Q: A glutamate in a loop of KhpA, a bacterial RNA-binding protein, lies against an arginine, a leucine and a tyrosine of the starting nanobody.

The target is: MKQLIEYIVSNIVNHPESVSVSEEATEDKDTTKYLIKVDPEDVGRVIGKQGKVIKAIRQLVRIAAIQKGTRAIVDLLEDETKVAAPQEPPAESPAETSVELSTEE

The starting binder is: EVQLVESGGGLVQPGGSLRLSCAASGRTDDIYRMGWFRQAPGKGRELVASISSWYDSTYYPDSVEGRFTISRDNAKRMVYLQMNSLRAEDTAVYYCAAKDYARPGGEYDYWGQGTQVTVSS

Structure prediction before any mutation:
Amino acid sequence: MKQLIEYIVSNIVNHPESVSVSEEATEDKDTTKYLIKVDPEDVGRVIGKQGKVIKAIRQLVRIAAIQKGTRAIVDLLEDETKVAAPQEPPAESPAETSVELSTEE
Amino acid sequence: EVQLVESGGGLVQPGGSLRLSCAASGRTDDIYRMGWFRQAPGKGRELVASISSWYDSTYYPDSVEGRFTISRDNAKRMVYLQMNSLRAEDTAVYYCAAKDYARPGGEYDYWGQGTQVTVSS
Repeated sequence: MKQLIEYIVSNIVNHPESVSVSEEATEDKDTTKYLIKVDPEDVGRVIGKQGKVIKAIRQLVRIAAIQKGTRAIVDLLEDETKVAAPQEPPAESPAETSVELSTEE
Repeated sequence: EVQLVESGGGLVQPGGSLRLSCAASGRTDDIYRMGWFRQAPGKGRELVASISSWYDSTYYPDSVEGRFTISRDNAKRMVYLQMNSLRAEDTAVYYCAAKDYARPGGEYDYWGQGTQVTVSS
């Protein structure tokens, strides 16, 4: 299960070298919790808009766990030590005055 | 833009309880995680709880595990922090914060003004 999650996540992030998955036992002996750790830049890729990506990962893992006669909980370990300063308006002007990056969705 | 407004702070005795509320307004559709931070005088800002808006996920640091509970009501755009078994070291200004999926970096992009919690005998 851990290797499956690592494989999927490593193929959708920009920093696959930072991907790790850890296992935690739960109070329910038949349930294992898997914590995904990724580079903070990649958190959004793993979550997806409206949670679509993380929900898909959970669905696949849930199905695979049932086939093995077990239960799995999947969660993303976010970087809780990184605290943005209070909302800072861009300095006197945004650095992105050029359009080379912002004109292409 | 998103506005966050905290309420529920106050003075409480050690061992007591408080419930903080955070009301979110504005363009909240892309807010995917909300959290509570605290800052004691002379100390840095510390995360004490966070909760995903889109899926079932909560986080607590060891310092509050078992004592604080975060919950949410997406229909009301509210996040709550139930604080039990309060100690003097929990005295701080408590801030509500939110992450915007549309902004890169995974940072908390929006912050409330804070509500004071004082635990004193």

How much is known about this pair?

A: Structures and binding effects alike are computed, with no experimental check. Numbering runs sequentially along each chain, without an antibody scheme, so that glutamate is the target's Glu80.

Q: The first candidate edits the binder with Asp29Thr, Trp54Tyr, Tyr55Leu and Arg103Gly. On the target, Asp29 grazes Gln50, Trp54 covers Ile47 and Lys49 through Gly51 and hydrogen-bonds to Lys55, and Tyr55 meets Ile54, Lys55 and Arg58. Arg103 has no steady partner. Does this improve or spoil predicted binding?

A: It improves it greatly, and all four edits enter the working design. The binder repositions and gives up polar links to the target's Arg58, Asp75 and, through binder Lys99, Glu78. Thr29 bonds backbone to backbone with target Gln50, Tyr54 covers target Gln50 and Gly51, and Leu55 nestles among target Ile47, Ile54 and Leu76. Leucine plausibly suits that hydrophobic patch, but no edit can be credited alone.

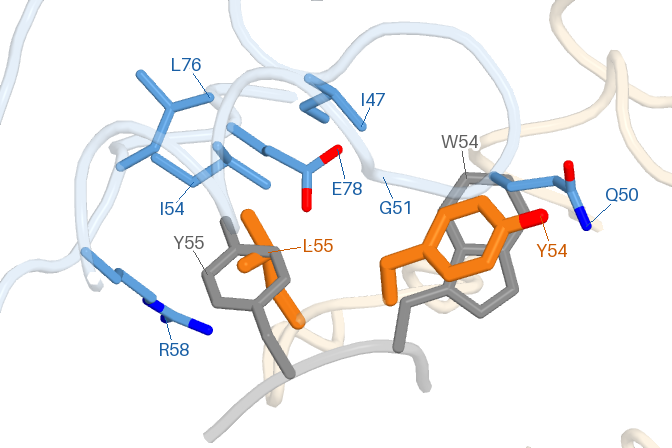
Trp54Tyr and Tyr55Leu, with old side chains gray, new ones orange, and target residues including Ile47, Gln50, Ile54 and Leu76 blue. These views use one predicted model apiece and draw its polar contacts as dashes; the discussion ignores those that don't recur across predictions.

Q: Next come Thr29Asp, Tyr54Trp, Tyr101Phe and Gly105Ser. On the target, Thr29 and Tyr54 meet Gln50, Tyr101 lies over Gly44, Gly48 and Lys49, and Gly105 skims Pro40 and Glu41. Is this predicted to improve on the working design?

A: No, it is a large step backward. The pose moves, yet the old partners remain, and Asp29 even adds contact with target Lys49. The contacts do not explain the loss.

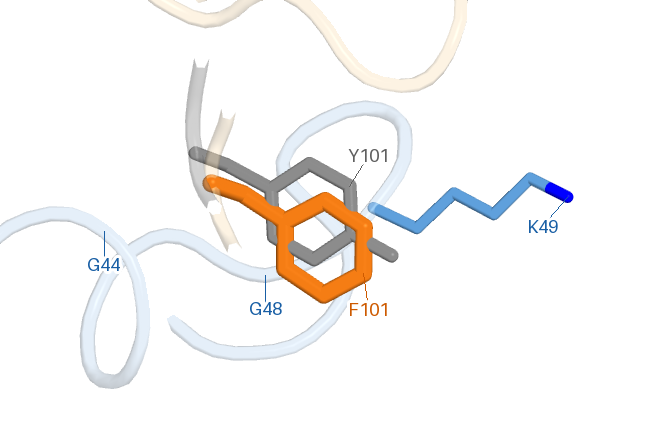
Tyr101Phe beside target Gly44, Gly48 and Lys49.

Q: Consider Thr29Pro, Ser52Thr, Tyr59Trp and Gly106Asn. Thr29 bonds to target Gln50, Ser52 hydrogen-bonds to target Glu78, Tyr59 rests on target Glu80 and Thr81, and Gly106 brushes target Pro40. Is the modeled association weaker or stronger?

A: Much weaker, with no reliable placement of the binder. Proline restricts the backbone and the other edits add bulk, so several causes are possible.

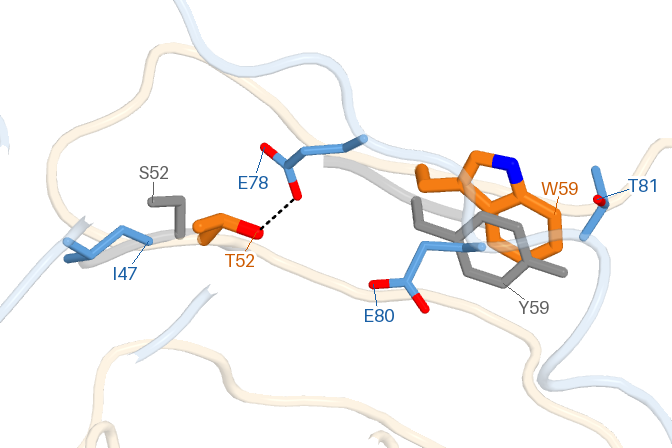
Tyr59Trp and Ser52Thr near target Glu78, Glu80 and Thr81.

Q: Take Asp30Gly, Arg33Gln, Ser50Gly and Tyr54Trp. On the target, Asp30 pairs with Lys49, Arg33 forms salt bridges to Glu78 and Glu80, Ser50 hydrogen-bonds to Glu80, and Tyr54 covers Gln50 and Gly51. Is the binder expected to hold on as well?

A: No, far less well, and no convincing complex emerges. Removing charged and polar partners together may be responsible.

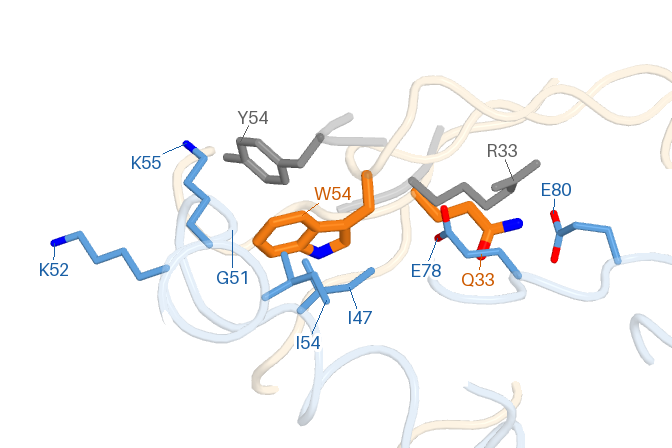
Tyr54Trp and Arg33Gln, laid onto the earlier pose, near target Gly51, Glu78 and Glu80.

Q: Ser57, in CDR2, only grazes target Glu78. Does Ser57Leu help or spoil predicted binding?

A: It spoils it badly. The binder shifts, and leucine makes only glancing contact with target Asp75 and Leu76. A larger, greasy side chain may fit poorly at this acidic edge.

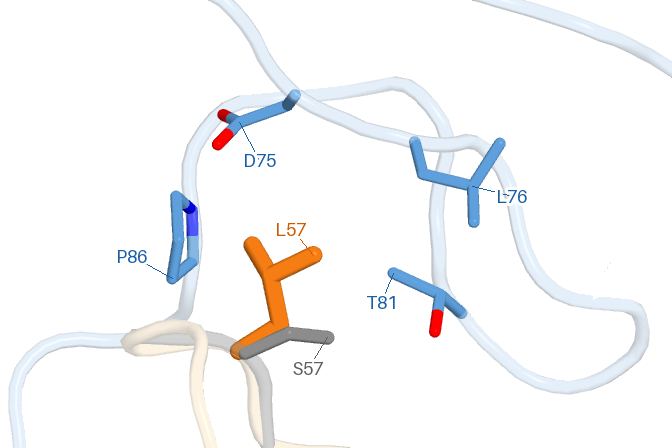
Ser57Leu near target Asp75 and Leu76, with the old binder laid onto the new pose.

Q: Tyr32, in CDR1, presses against target Val43, Gly44 and Ile47. Is Tyr32Ala a predicted improvement?

A: No, a major setback, leaving no dependable pose. Alanine is probably too small to cover this nonpolar stretch of helix as the ring does.

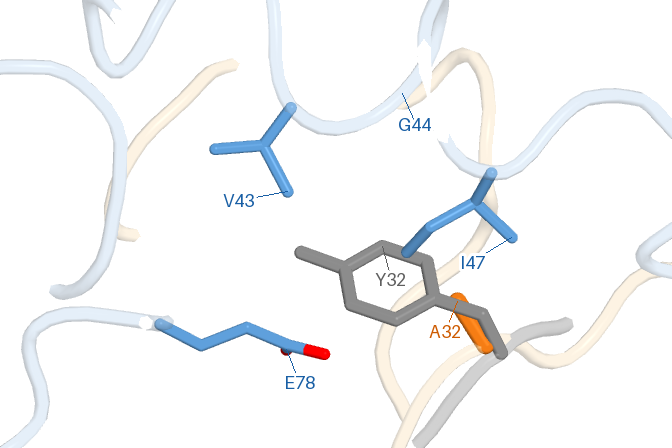
Tyr32Ala beside target Val43, Gly44 and Ile47.

Q: Tyr101, in CDR3, spans target Gly44, Gly48 and Lys49. Does Tyr101Asp weaken or strengthen the computed association?

A: It weakens it sharply. Aspartate reaches only target Gly44 and forms no salt bridge with the lysine. Glycines leave backbone exposed, which likely suits a broad ring better than a short, charged group.

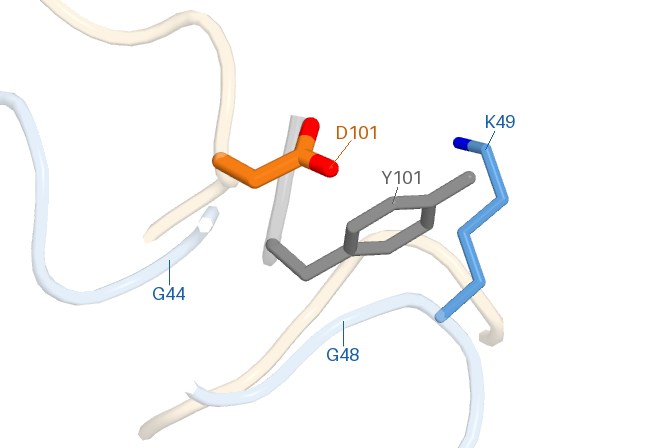
Tyr101Asp facing target Gly44, Gly48 and Lys49.

Q: Tyr54, in CDR2, covers target Gln50 and Gly51. With Tyr54Asp, is the predicted hold as good?

A: No, it is weaker. The pose changes, though aspartate touches the same residues. It presumably offers less surface and costs more to pull out of water.

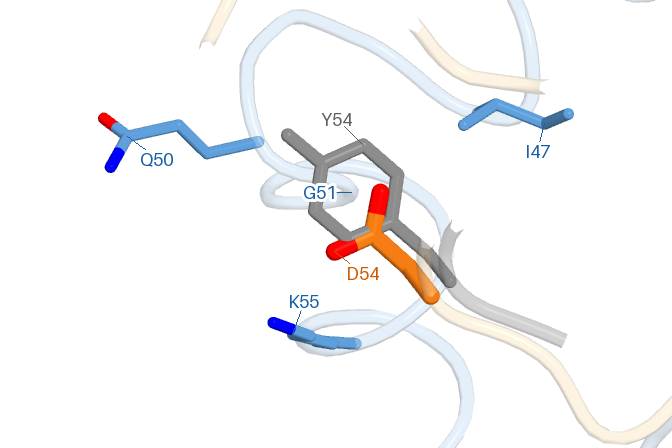
Tyr54Asp beside target Gln50 and Gly51.

Q: Lys99, in CDR3, makes a salt bridge with target Glu80. Does Lys99Phe tend to improve or spoil modeled binding?

A: It spoils it severely, and the binder's position becomes uncertain. Phenylalanine cannot balance the glutamate's charge, and its ring may also crowd the site.

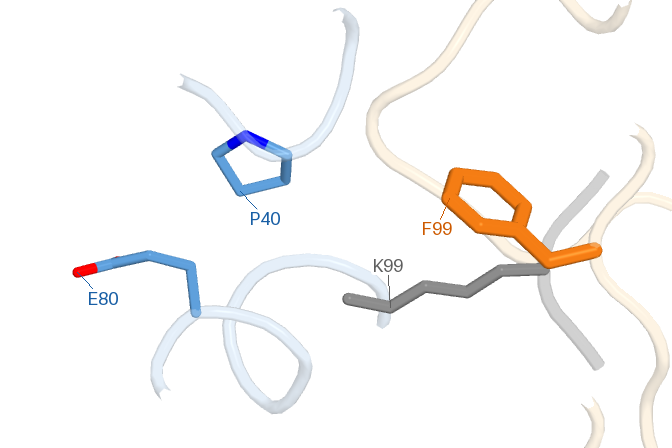
Lys99Phe with target Pro40 and Glu80.

Q: Now take Arg33His, Leu55Tyr, Pro104Arg and Asp109Asn. On the target, Arg33 bridges Glu78 and Glu80, Leu55 sits among Ile47, Ile54 and Leu76, and Pro104 skims Glu41. Asp109 has no lasting contact. Is the candidate predicted to beat the working design?

A: No, it falls far behind, without a trustworthy pose. Histidine is shorter than arginine and mostly uncharged, and tyrosine may crowd the hydrophobic patch, but the effects cannot be separated.

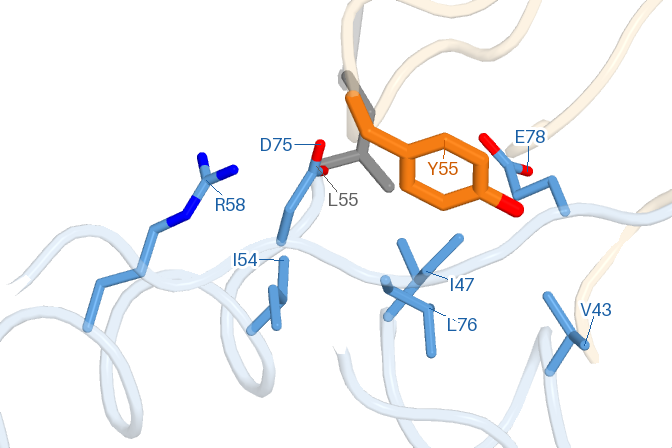
Leu55Tyr, laid onto the earlier pose, near target Ile47, Ile54 and Leu76.

Q: Another candidate combines Thr29Asp, Ser52Leu, Gly105Ser and Glu107Gly. On the target, Thr29 bonds to Gln50, Ser52 bonds to Glu78, and Gly105 brushes Pro40 and Glu41. Glu107 touches nothing consistently. Is the predicted association stronger or weaker?

A: Much weaker. Leu52 reaches target Ile47, Leu76 and Glu78, but the binder moves and position 29 loses its backbone bond. Salt bridges from binder Asp30 to target Lys49 and from binder Lys99 to target Glu80 also disappear. The added packing apparently cannot repay those losses.

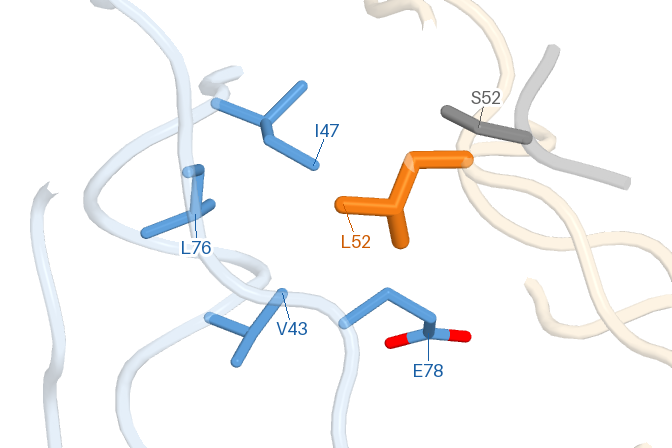
Ser52Leu among target Ile47, Leu76 and Glu78.

Q: Tyr108, in CDR3, hydrogen-bonds to target Glu80 and leans on it and target Val83. Is Tyr108Gly expected to hold on as well?

A: No, far less well, with no settled arrangement. Glycine removes both the ring and its hydroxyl, and may loosen the loop too.

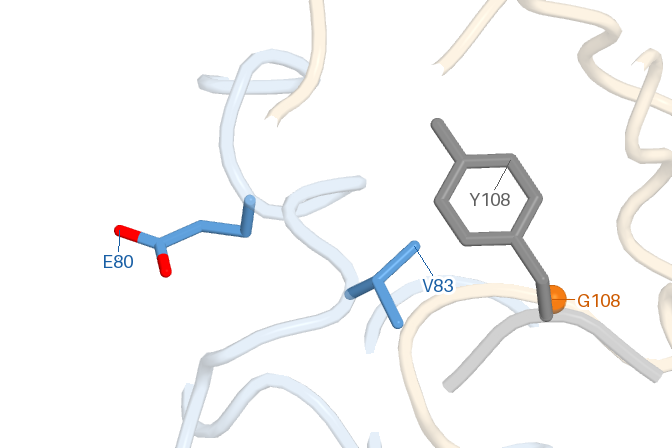
Tyr108Gly beside target Glu80 and Val83.

Q: Tyr59, in CDR2, rests on target Glu80 and Thr81. Does Tyr59Val improve or spoil predicted binding?

A: It spoils it. Valine keeps target Glu80 but misses Thr81, and in the shifted pose binder Ser52 loses its bond to target Glu78. Tyrosine's reach may help steady this loop of the target.

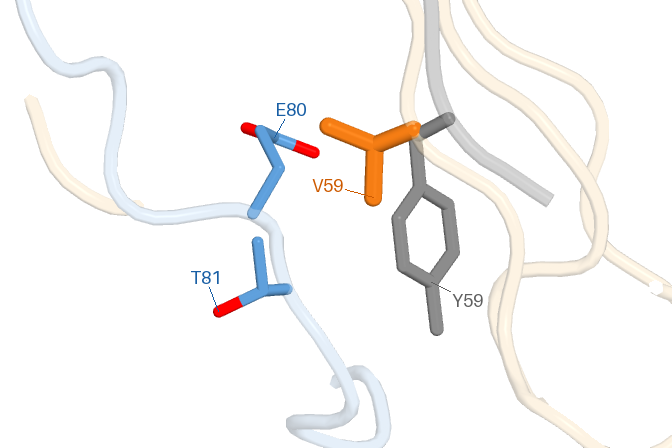
Tyr59Val beside target Glu80 and Thr81.

Q: Ala102, in CDR3, has no regular contact with the target. Is Ala102Arg predicted to be an improvement?

A: Yes, and it joins the working design. Arginine finds no steady partner either, but the pose adjusts and binder Gly106 gains a backbone-to-backbone hydrogen bond with target Ala84. The benefit may be indirect, through loop shape or attraction to nearby acidic residues.

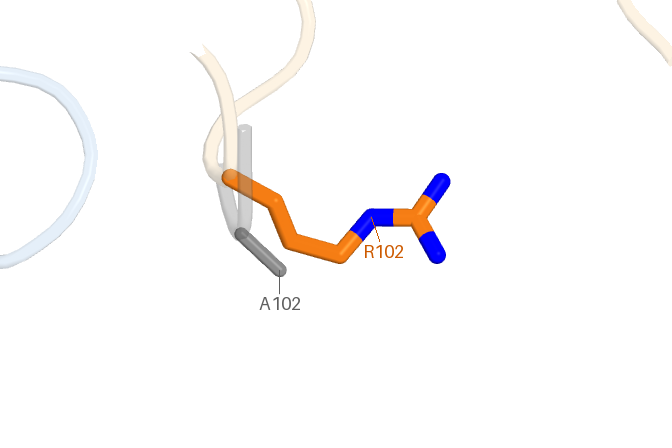
Ala102Arg, with no target residue close enough to be drawn.

Q: Arg33, in CDR1, pairs with target Glu78 and Glu80. Does Arg33Gly alone weaken or strengthen the modeled association?

A: It weakens it greatly. Glycine has no lasting target contact. As the binder shifts, its Lys99 picks up target Glu78, but its Ser50 loses target Glu80, its Leu55 loses target Ile54, and the new backbone bond goes. Arginine's long, charged side chain seems to align much of the interface, consistent with the losses in the glutamine and histidine candidates.

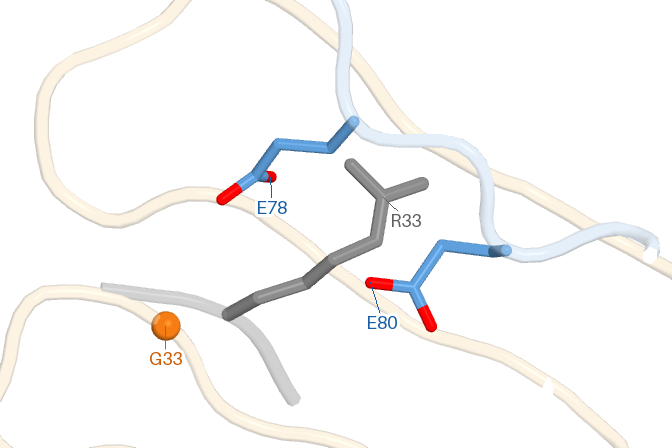
Arg33Gly facing target Glu78 and Glu80.

Q: Tyr110, in CDR3, makes no steady target contact. Does Tyr110Gln keep the predicted hold?

A: No, it holds less well. Glutamine also lacks a partner. Binder Arg45 gains target Pro89, but binder Gly106 loses its bond to target Ala84 and binder Trp111 leaves target Pro86. The tyrosine may support the shape of CDR3.

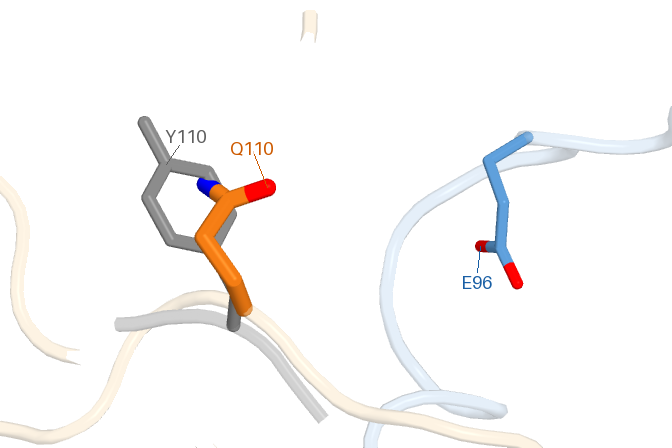
Tyr110Gln with target Glu96.

Q: Consider Tyr59Phe, Tyr101Asn, Gly106Pro and Tyr108Trp. On the target, Tyr59 meets Glu80 and Thr81, Tyr101 covers Gly44, Gly48 and Lys49, Gly106 bonds to Ala84, and Tyr108 engages Glu80 and Val83. Is predicted binding improved or spoiled?

A: Badly spoiled, with no credible pose. Asparagine lacks a ring, proline has no backbone NH, and the other edits remove hydroxyls. Any of these could contribute.

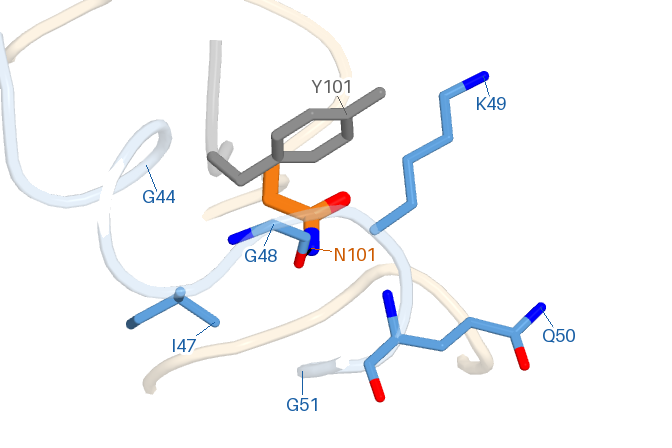
Tyr101Asn near target Gly44, Gly48 and Lys49.

Q: Tyr54 still lies over target Gln50 and Gly51. Is Tyr54Trp alone predicted to improve on the working design?

A: No, it is roughly equal, so tyrosine stays. Tryptophan covers the same residues, suggesting either ring serves. The earlier setbacks containing this edit therefore probably stem from its companions.

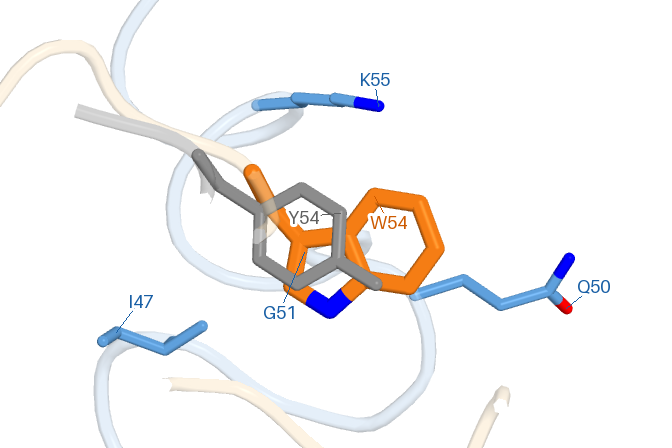
Tyr54Trp beside target Gln50 and Gly51.

Q: Which design comes out best?

A: The one carrying Asp29Thr, Trp54Tyr, Tyr55Leu, Ala102Arg and Arg103Gly. It is predicted to bind far better than the start, with moderate confidence in the interface.

Its sequence is: EVQLVESGGGLVQPGGSLRLSCAASGRTTDIYRMGWFRQAPGKGRELVASISSYLDSTYYPDSVEGRFTISRDNAKRMVYLQMNSLRAEDTAVYYCAAKDYRGPGGEYDYWGQGTQVTVSS

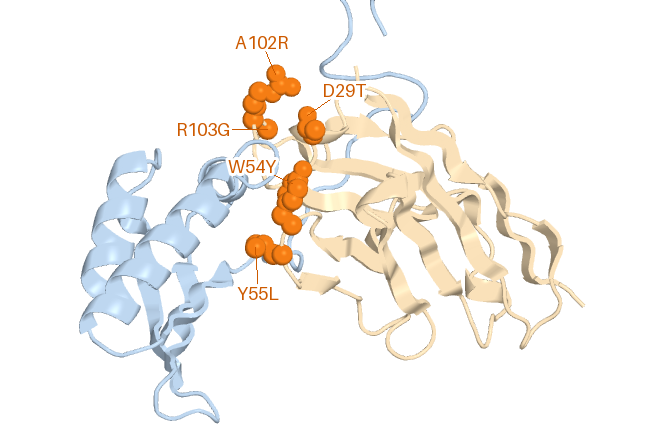
The whole final complex, with the target pale blue, the binder pale orange, and side chains that differ from the start as orange spheres.

Q: What does this target want from a binder?

A: The predictions favor positive charge and hydrogen-bond donors around the target's Glu78 and Glu80. Binder Arg33, Lys99 and Tyr108 carry that region, alongside Tyr59 and small serines at 50 and 52.

They also favor aromatic rings over the target's glycine-rich stretch: binder Tyr32, Tyr101, and tyrosine or tryptophan at 54. Binder Leu55 on the hydrophobic patch, Thr29 by target Gln50 and Asp30 by target Lys49 belong to the best model, though none is tested alone. Binder Arg102 and Tyr110 appear to help without steady contact.

The models argue against removing the positive charges at binder positions 33 and 99, trading the interface tyrosines for small or acidic residues, and putting leucine at 57.